The site on this target, a protein kinase domain-containing protein from Euteleostomi, posed a mixed chemical problem. Acidic and basic side chains lay beside a serine-bearing loop with exposed backbone and a few hydrophobic and aromatic residues, so a binder had to satisfy polar groups while covering nonpolar ones. All structures and binding effects described here were computed, and none was measured.

Target sequence: LFQLVILVFTMELFKQQDVEDFYEVGEELGSGQFAIVKQCRERSSGLDYAAKFIKKRQSLASSRGVRREDIEREVTILQQVQHPNIVTLHDVYENRTDVVLILEL

Starting antibody Fv: VH: QVQLQESGPGLVAPSQSLSITCTVSGFSLTSYEVNWVRQPPGKGLEWLGMIWHSGRTSYNSALKSRLSISKDNSKSQVFLKMNSLHTDDTARYYCARLERASLAYWGQGTTVTVSS VL: DIVLTQSPASLSASVGETVTITCRASGNISNSLAWYQQKQGKSPQLLVYYADKLADGVPSRFSGSGSGTQYSLKINSLQPDDFGSYYCQHSSRRSLTFGGGTKLEIK

Folding the sequences together gives this model.
């Protein structure tokens, strides 16, 4: 029915732009199996955030990277939840290999 | 060349709503964040909220239930709406552009008096 | 939710003196602190950003310093045009807050 429309809308919410054009990316704050978290500063505001680089899974046969639907689920949860102990999502960027979440900590 | 200018109603009755427009020039609202700040007569500066270039908003927690900030990028306008006005909302209202975690550019401000 | 406590609330000084205004944060703000001057009936004007960086066009007799939770604005050799109110300000990712202000009276 509207699965294609929902998918296209979700892709538009992920900015298809180079995150470093809008953020000065700095030191690594932490890392996991398929994600690296770095400090960053928004160039426009001068405010500091965390940038979570999530490596995308490139094929169904690969065990490397995170499935697209799992990334979309995380984004959806972060957009809907306002809780003192849950980070706030500020922006989302995407390139060929990564989805980058900009998080308030 | 960066300029911000506030336009508001001047006098508003208690319990009504306030609407103020900030018209900007010399920069794009798709590139910068705009903040609203007020100052009651003889008192200090109070931050009300901001709107990011993306359209996302953030508000002073004490006032959040009464505030709404929006914008029209094509008209270079940012809007502040405040509901359920009280006489304590009498103040000069400013819009200001955020950069380098500070407010380098301010409008002249517009005075709003809440009185019957 | 950072609270900025500014002191003193008011201050009198003579032309030519040096004064210091302080701003204490309720938690570490990592030098994300700005200072403003506001003259009667005018909009605030940025003096200092990132705790110690002077805004364009601001005379060098103004300086900011501090770290962690303690910050100061110093005005060397006060001029008659320096009277007015001074505010500190912190920006976080979700909010912006001002100190309570310091009124500087000259003479």
């Amino acid at each position: 029915l509207f699965q294609l429309v929902i998918l296209v809308f979700t892709m538009e919410l992920f900015k298809q732009q180079d995150v470093e054009d809008f953020y000065e990316v700095g030191e690594e704050l932490g890392s996991g199996q398929f994600a690296i978290v770095k400090q960053c500063r928004e160039r426009s505001s001068g405010l500091d955030y965390a940038a979570k680089f999530i490596k995308k899974r490139q094929s169904l046969a690969s065990s490397r990277g995170v499935r697209r639907e799992d990334i979309e689920r995380e984004v959806t949860i972060l957009q809907q939840v306002q809780h003192p102990n849950i980070v706030t999502l500020h922006d989302v960027y995407e390139n060929r290999t990564d989805v980058v979440l900009i998080l308030e900590l | 060349q960066v300029q911000l200018q506030e336009s508001g109603p001047g006098l508003v009755a208690p319990s009504q709503s306030l609407s103020i427009t900030c018209t900007v020039s010399g920069f794009s609202l798709t590139s910068y964040e705009v903040n609203w700040v007020r100052q009651p007569p003889g008192k200090g500066l109070e931050w009300l909220g901001m709107i990011w270039h993306s359209g996302r908003t953030s508000y002073n927690s004490a006032l959040k239930s009464r505030l709404s900030i929006s914008k029209d990028n094509s008209k270079s306008q940012v809007f502040l709406k405040m509901n359920s006005l009280h006489t304590d909302d009498t103040a000069r209202y400013y819009c200001a552009r955020l950069e380098r975690a500070s407010l380098a550019y301010w409008g002249q401000g517009t005075t709003v008096t809440v009185s019957s | 939710d950072i609270v900025l406590t500014q002191s003193p609330a008011s201050l009198s000084a003579s032309v030519g003196e040096t004064v210091t205004i302080t701003c204490r944060a309720s938690g570490n703000i990592s030098n994300s602190l700005a200072w403003y001057q506001q003259k009667q009936g005018k909009s605030p004007q940025l003096l200092v950003y990132y705790a110690d960086k002077l805004a364009d066009g601001v005379p060098s007799r103004f300086s900011g310093s501090g770290s962690g939770t303690q910050y100061s604005l110093k005005i060397n050799s006060l001029q008659p045009d320096d009277f007015g109110s001074y505010y500190c300000q912190h920006s976080s990712r979700r909010s912006l807050t001002f100190g309570g202000g310091t009124k500087l009276e000259i003479k």

Residues are numbered sequentially along each chain, not by an antibody convention. Binder residues are marked HC (heavy chain) or LC (light chain), and unmarked residues belong to the target. Each mutant was made from, and compared with, the best design so far, initially the starting Fv.

The first mutant combined A to P at HC position 101 with Y to D at LC position 50, and the predicted verdict was impaired binding. HC A101 in CDR-H3 had formed a backbone hydrogen bond with S45, while LC Y50 in CDR-L2 had rested against R41 and hydrogen-bonded to the G46 backbone. The mutant could not be placed reliably. Proline lacks a backbone NH and aspartate lacks tyrosine's ring and reach, so either could have been responsible.

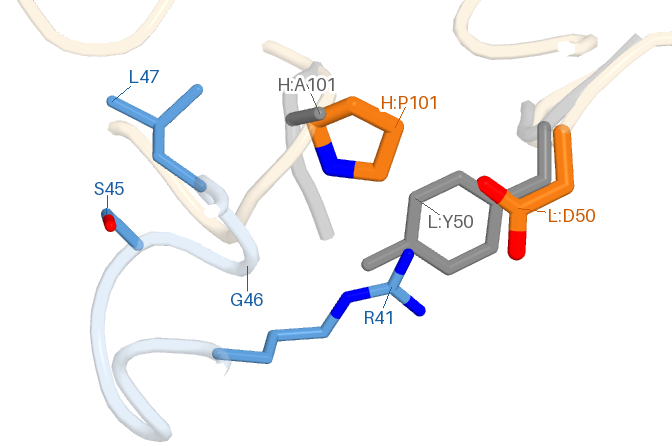
A to P at HC 101 and Y to D at LC 50, overlaid on the earlier pose near target R41, S45 and G46, with old side chains gray, new ones orange and target residues blue. Throughout, dashed lines are the polar contacts of just the one model drawn; the text follows the consensus of the predictions, so the two can differ.

Introducing S to N at HC position 31 and S to G at HC position 54 produced no real shift in predicted binding. HC 31 in CDR-H1 only grazed S44 with either side chain, and HC 54 in CDR-H2 stayed unengaged. HC L98 lost its packing with L47, and LC Y50 with R41, at no evident cost. Neither mutation was kept.

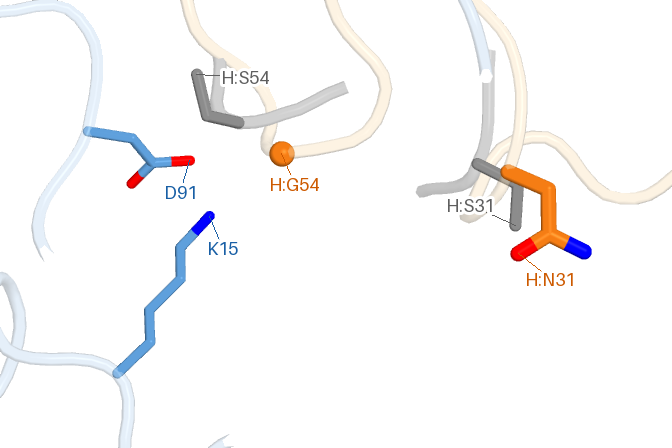
S to N at HC 31 and S to G at HC 54, with target K15 and D91.

With S to K at HC position 31 and H to N at HC position 53, the binder was predicted to hold the target less firmly. HC S31 had brushed S44, and HC H53 in CDR-H2 had lain at the fringe of K15, E42, S44 and D91. No dependable pose emerged, and such faint contacts did not explain the decline.

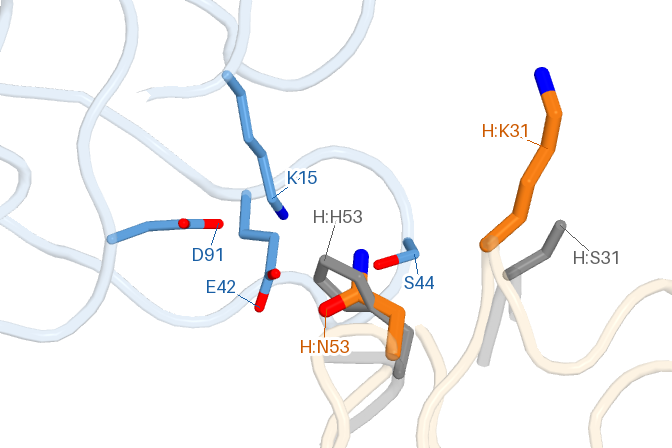
S to K at HC 31 and H to N at HC 53, with target K15, E42, S44 and D91.

Swapping L to M at HC position 98 and R to Q at LC position 94 gave a much stronger predicted binder. In CDR-H3, HC M98 lay against S45 and L47 as leucine had. In CDR-L3, LC Q94 gave up arginine's salt bridge with E104 and hydrogen bond to T88, but hydrogen-bonded to E104 and stayed against it. HC E33 gained packing with S45, while LC R93 lost it with Y49 and E104. Flexible methionine may have fitted better, or neutral glutamine may have eased repulsion from LC R93, but the effects were not separated. This became the best design so far.

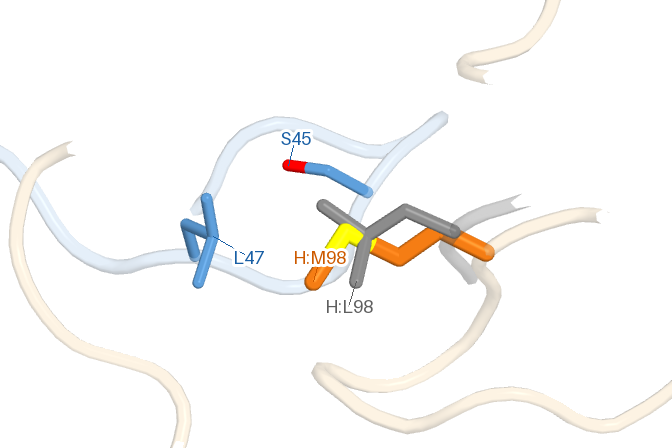
L to M at HC 98, with target S45 and L47.

For R to P at LC position 93, the computed outcome was positive for binding. This CDR-L3 arginine had retained only a hydrogen bond to the L105 backbone. Proline surrendered that bond and nestled against Y49 and E104. Its compact ring probably suited the aromatic surface and may have stiffened the loop. The mutation was carried forward.

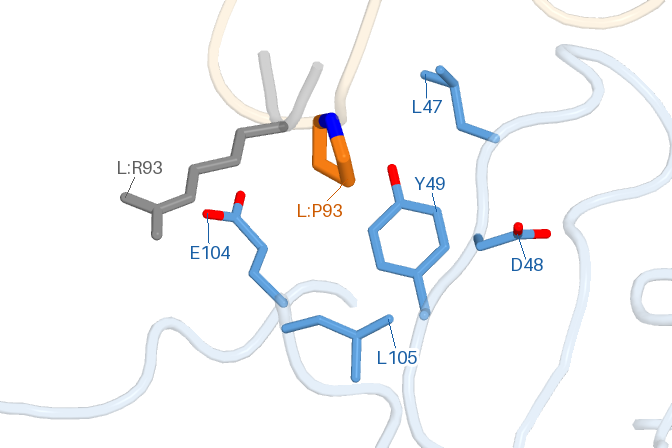
R to P at LC 93, with target Y49, E104 and L105.

According to the model, E to Q at HC position 99 with S to I at LC position 91 likely diminished binding sharply. HC 99 in CDR-H3 remained marginal to S44 and S45. LC 91 in CDR-L3 went from skimming L47 to pressing against it, while HC M98 lost L47 and HC W52 lost a hydrogen bond to E42. The branched isoleucine may have crowded its neighbors, although the removed charge could also have mattered.

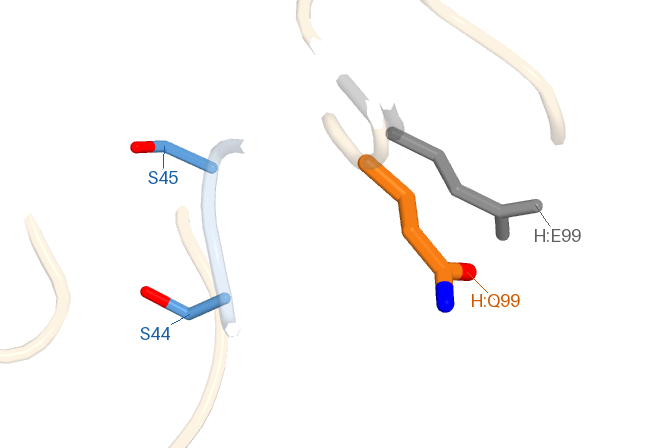
E to Q at HC 99, with target S44 and S45.

The next mutant carried only S to L at LC position 91, and its predicted binding was severely impaired. Where serine had hardly reached L47, leucine lay against both S45 and L47. HC H53 gained hydrogen bonds to K15 and E42, but HC E33 lost its hold on S45 and HC W52 its bond to E42. As with isoleucine, extra bulk here appeared to disturb more valuable heavy-chain contacts.

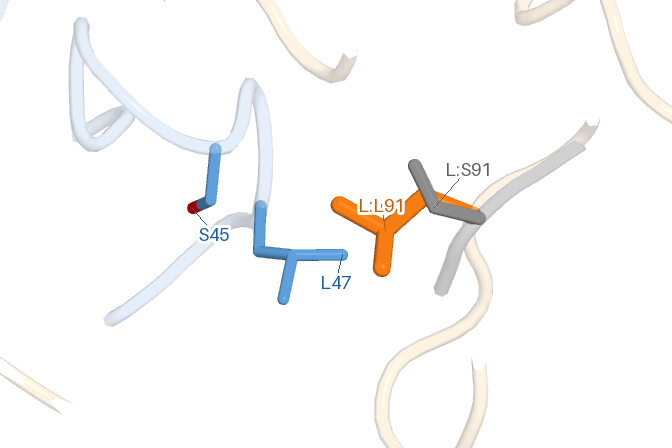
S to L at LC 91, with the old binder overlaid on the new pose beside target S45 and L47.

Introducing W to S at HC position 52 and H to Q at HC position 53 brought a steep decline in predicted binding. In CDR-H2, HC W52 had hydrogen-bonded to E42 and leaned on H90, whereas serine made no lasting contact. HC Q53 formed a hydrogen bond to S44, which histidine had only brushed, but the binder moved and HC E33 lost its bonds to S44 and S45. Removal of the large indole was a plausible cause, though it was not tested alone.

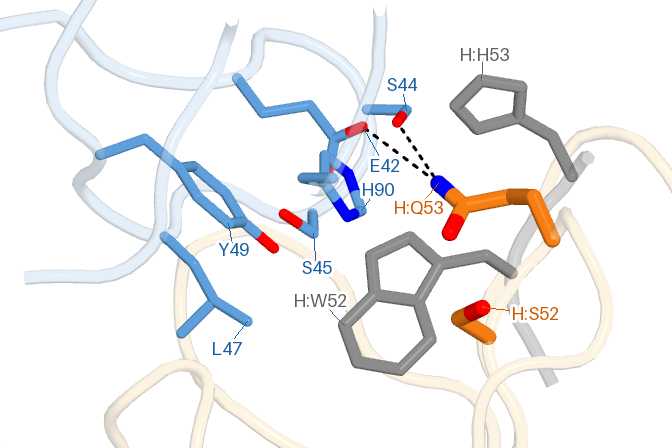
W to S at HC 52 and H to Q at HC 53, with target E42, S44, L47 and H90.

With A to V at HC position 101 and Y to D at LC position 50, the modelled binder held the target far less firmly. The original residues had engaged S45, R41 and G46, and again the mutant had no trustworthy placement. Valine keeps its backbone NH, so loss of that group could not explain both mutants at these positions. The shared aspartate was a suspect, as was added bulk at HC 101.

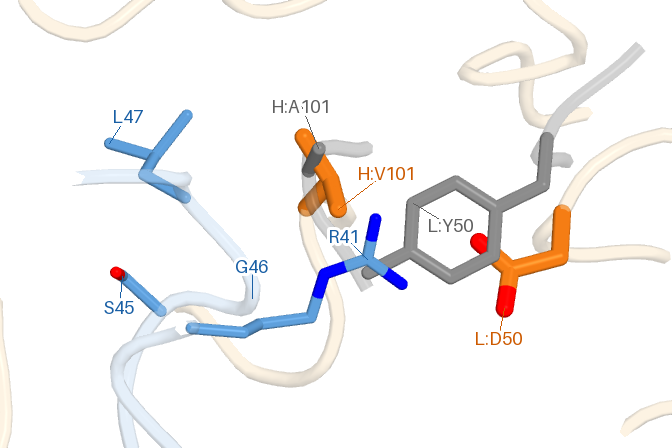
A to V at HC 101 and Y to D at LC 50, with target R41, S45 and G46.

Swapping S to H at HC position 54 left an about equally good predicted binder. Serine had been unengaged, and histidine reached far enough to hydrogen-bond to the H90 backbone. The bond may merely have replaced one with water, and this mutant was not adopted.

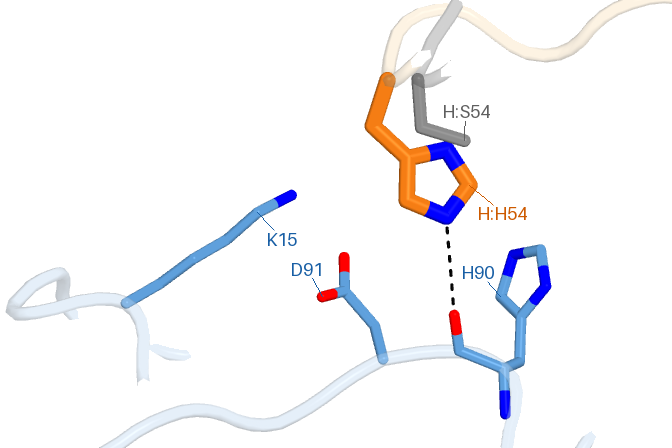
S to H at HC 54, with target K15, H90 and D91.

For S to H at HC position 54 together with S to A at HC position 58, the computed outcome was positive for binding. Unlike serine, HC H54 both bonded to the H90 backbone and rested against that residue, and HC W52 gained a hydrogen bond to Y49. HC 58 stayed clear of the target before and after. Since histidine alone had been neutral, alanine evidently made the difference in this pairing, perhaps by adjusting CDR-H2. Both mutations entered the best design so far.

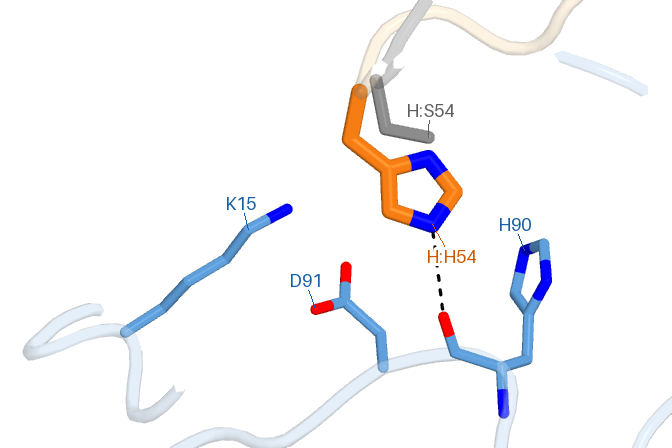
S to H at HC 54, with target K15, H90 and D91.

By the model's account, W to Y at HC position 52 with S to L at LC position 92 likely diminished binding greatly. Tyrosine preserved the packing with L47 and H90 and the bond to Y49, but not the bond to E42, and HC H54 no longer rested against H90. LC 92 in CDR-L3 only skirted L47 with either side chain. Both replacements of HC W52 had thus lost E42, suggesting a need for the indole, although each came with another mutation.

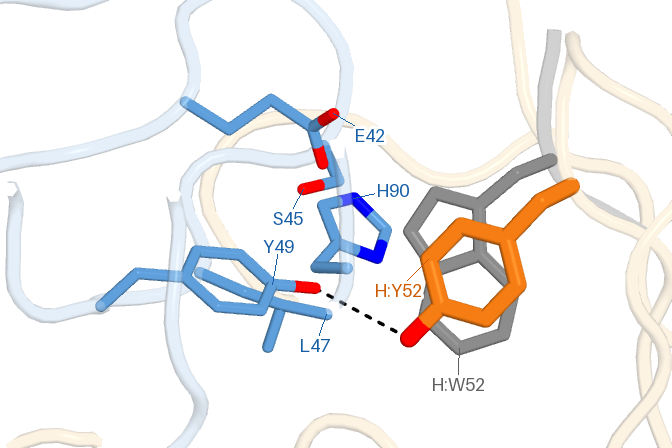
W to Y at HC 52, with target E42, L47, Y49 and H90.

A further mutant paired V to I at HC position 34 with S to A at LC position 95, and the predicted verdict was equivalent binding. Neither position, in CDR-H1 and CDR-L3 respectively, engaged the target before or after these conservative changes. LC Y50 gained a hydrogen bond to R41 without evident benefit, and the pair was not kept.

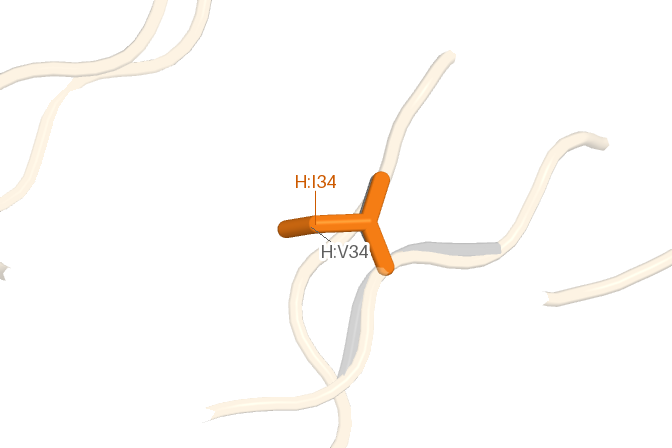
V to I at HC 34, with no target residue near enough to be drawn.

Introducing Y to H at HC position 32 and S to A at LC position 95 left predicted binding essentially unchanged. The CDR-H1 tyrosine had only grazed S44, histidine made no persistent contact, and LC 95 again stayed off the target. Little had apparently been at stake, and the best design so far remained in place.

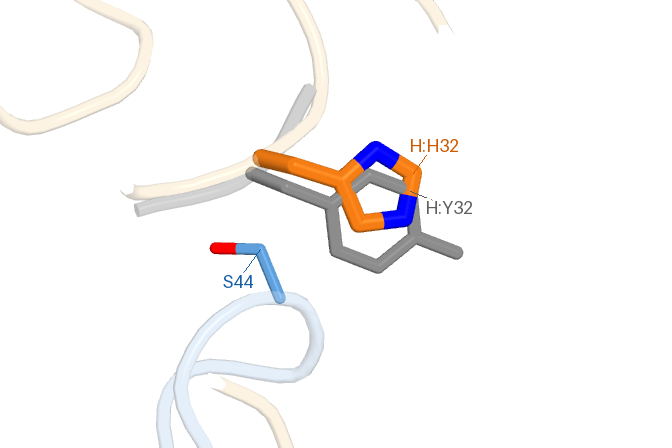
Y to H at HC 32, with target S44.

With E to I at HC position 33 and K to E at LC position 53, the binder was expected to hold the target much less firmly. HC E33 in CDR-H1 had hydrogen-bonded to S44 and the S45 backbone despite the nearby negative charge of E42. Isoleucine retained only the packing with S45. HC W52 also lost E42 and L47, and HC H54 its packing with H90. LC 53 in CDR-L2 was unengaged in both forms. The lost hydrogen bonds probably outweighed any relief of repulsion, although the LC charge reversal may have contributed.

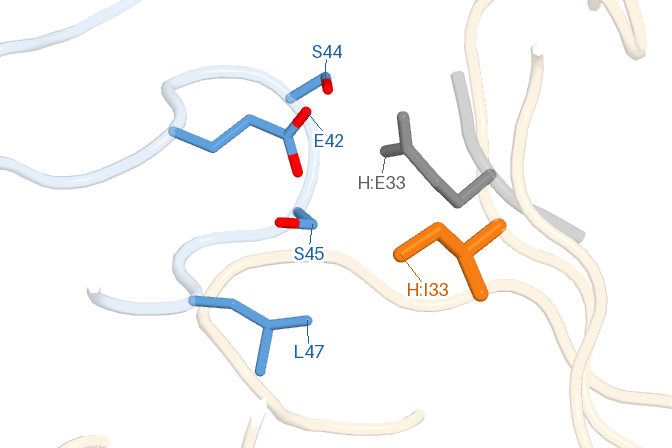
E to I at HC 33, with target E42, S44, S45 and L47.

The best design overall carried HC H54, HC A58, HC M98, LC P93 and LC Q94. It had a confidently modelled interface and far better predicted binding than the starting Fv.

Final sequence: VH: QVQLQESGPGLVAPSQSLSITCTVSGFSLTSYEVNWVRQPPGKGLEWLGMIWHHGRTAYNSALKSRLSISKDNSKSQVFLKMNSLHTDDTARYYCARMERASLAYWGQGTTVTVSS VL: DIVLTQSPASLSASVGETVTITCRASGNISNSLAWYQQKQGKSPQLLVYYADKLADGVPSRFSGSGSGTQYSLKINSLQPDDFGSYYCQHSSPQSLTFGGGTKLEIK

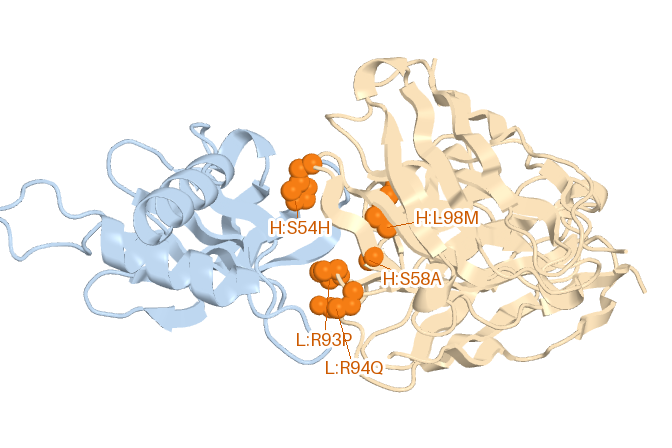
The final complex, with the target pale blue, the binder pale orange and side chains that differ from the start as orange spheres.

The predictions favored a binder that gripped the target's S44 and S45 loop through a hydrogen-bond acceptor at HC 33 and the backbone of HC R100 and HC A101. They favored tryptophan at HC 52 to span E42, L47, Y49 and H90, with HC R56 reaching the L89 backbone and HC H54, paired with HC A58, meeting H90. The preferred design also placed a flexible hydrophobic side chain at HC 98 against L47, tyrosine at LC 50 beside R41 and G46, proline at LC 93 against Y49, and a neutral amide at LC 94 beside E104.

The clearest thing to avoid was a bulky hydrophobic residue at LC 91. On the evidence of paired mutations, the predictions also disfavored replacing HC E33, HC W52 or HC H53, and combining aspartate at LC 50 with a larger residue at HC 101. New contacts did not raise predicted binding when they came at the expense of the heavy chain's hold on E42 and the serine loop.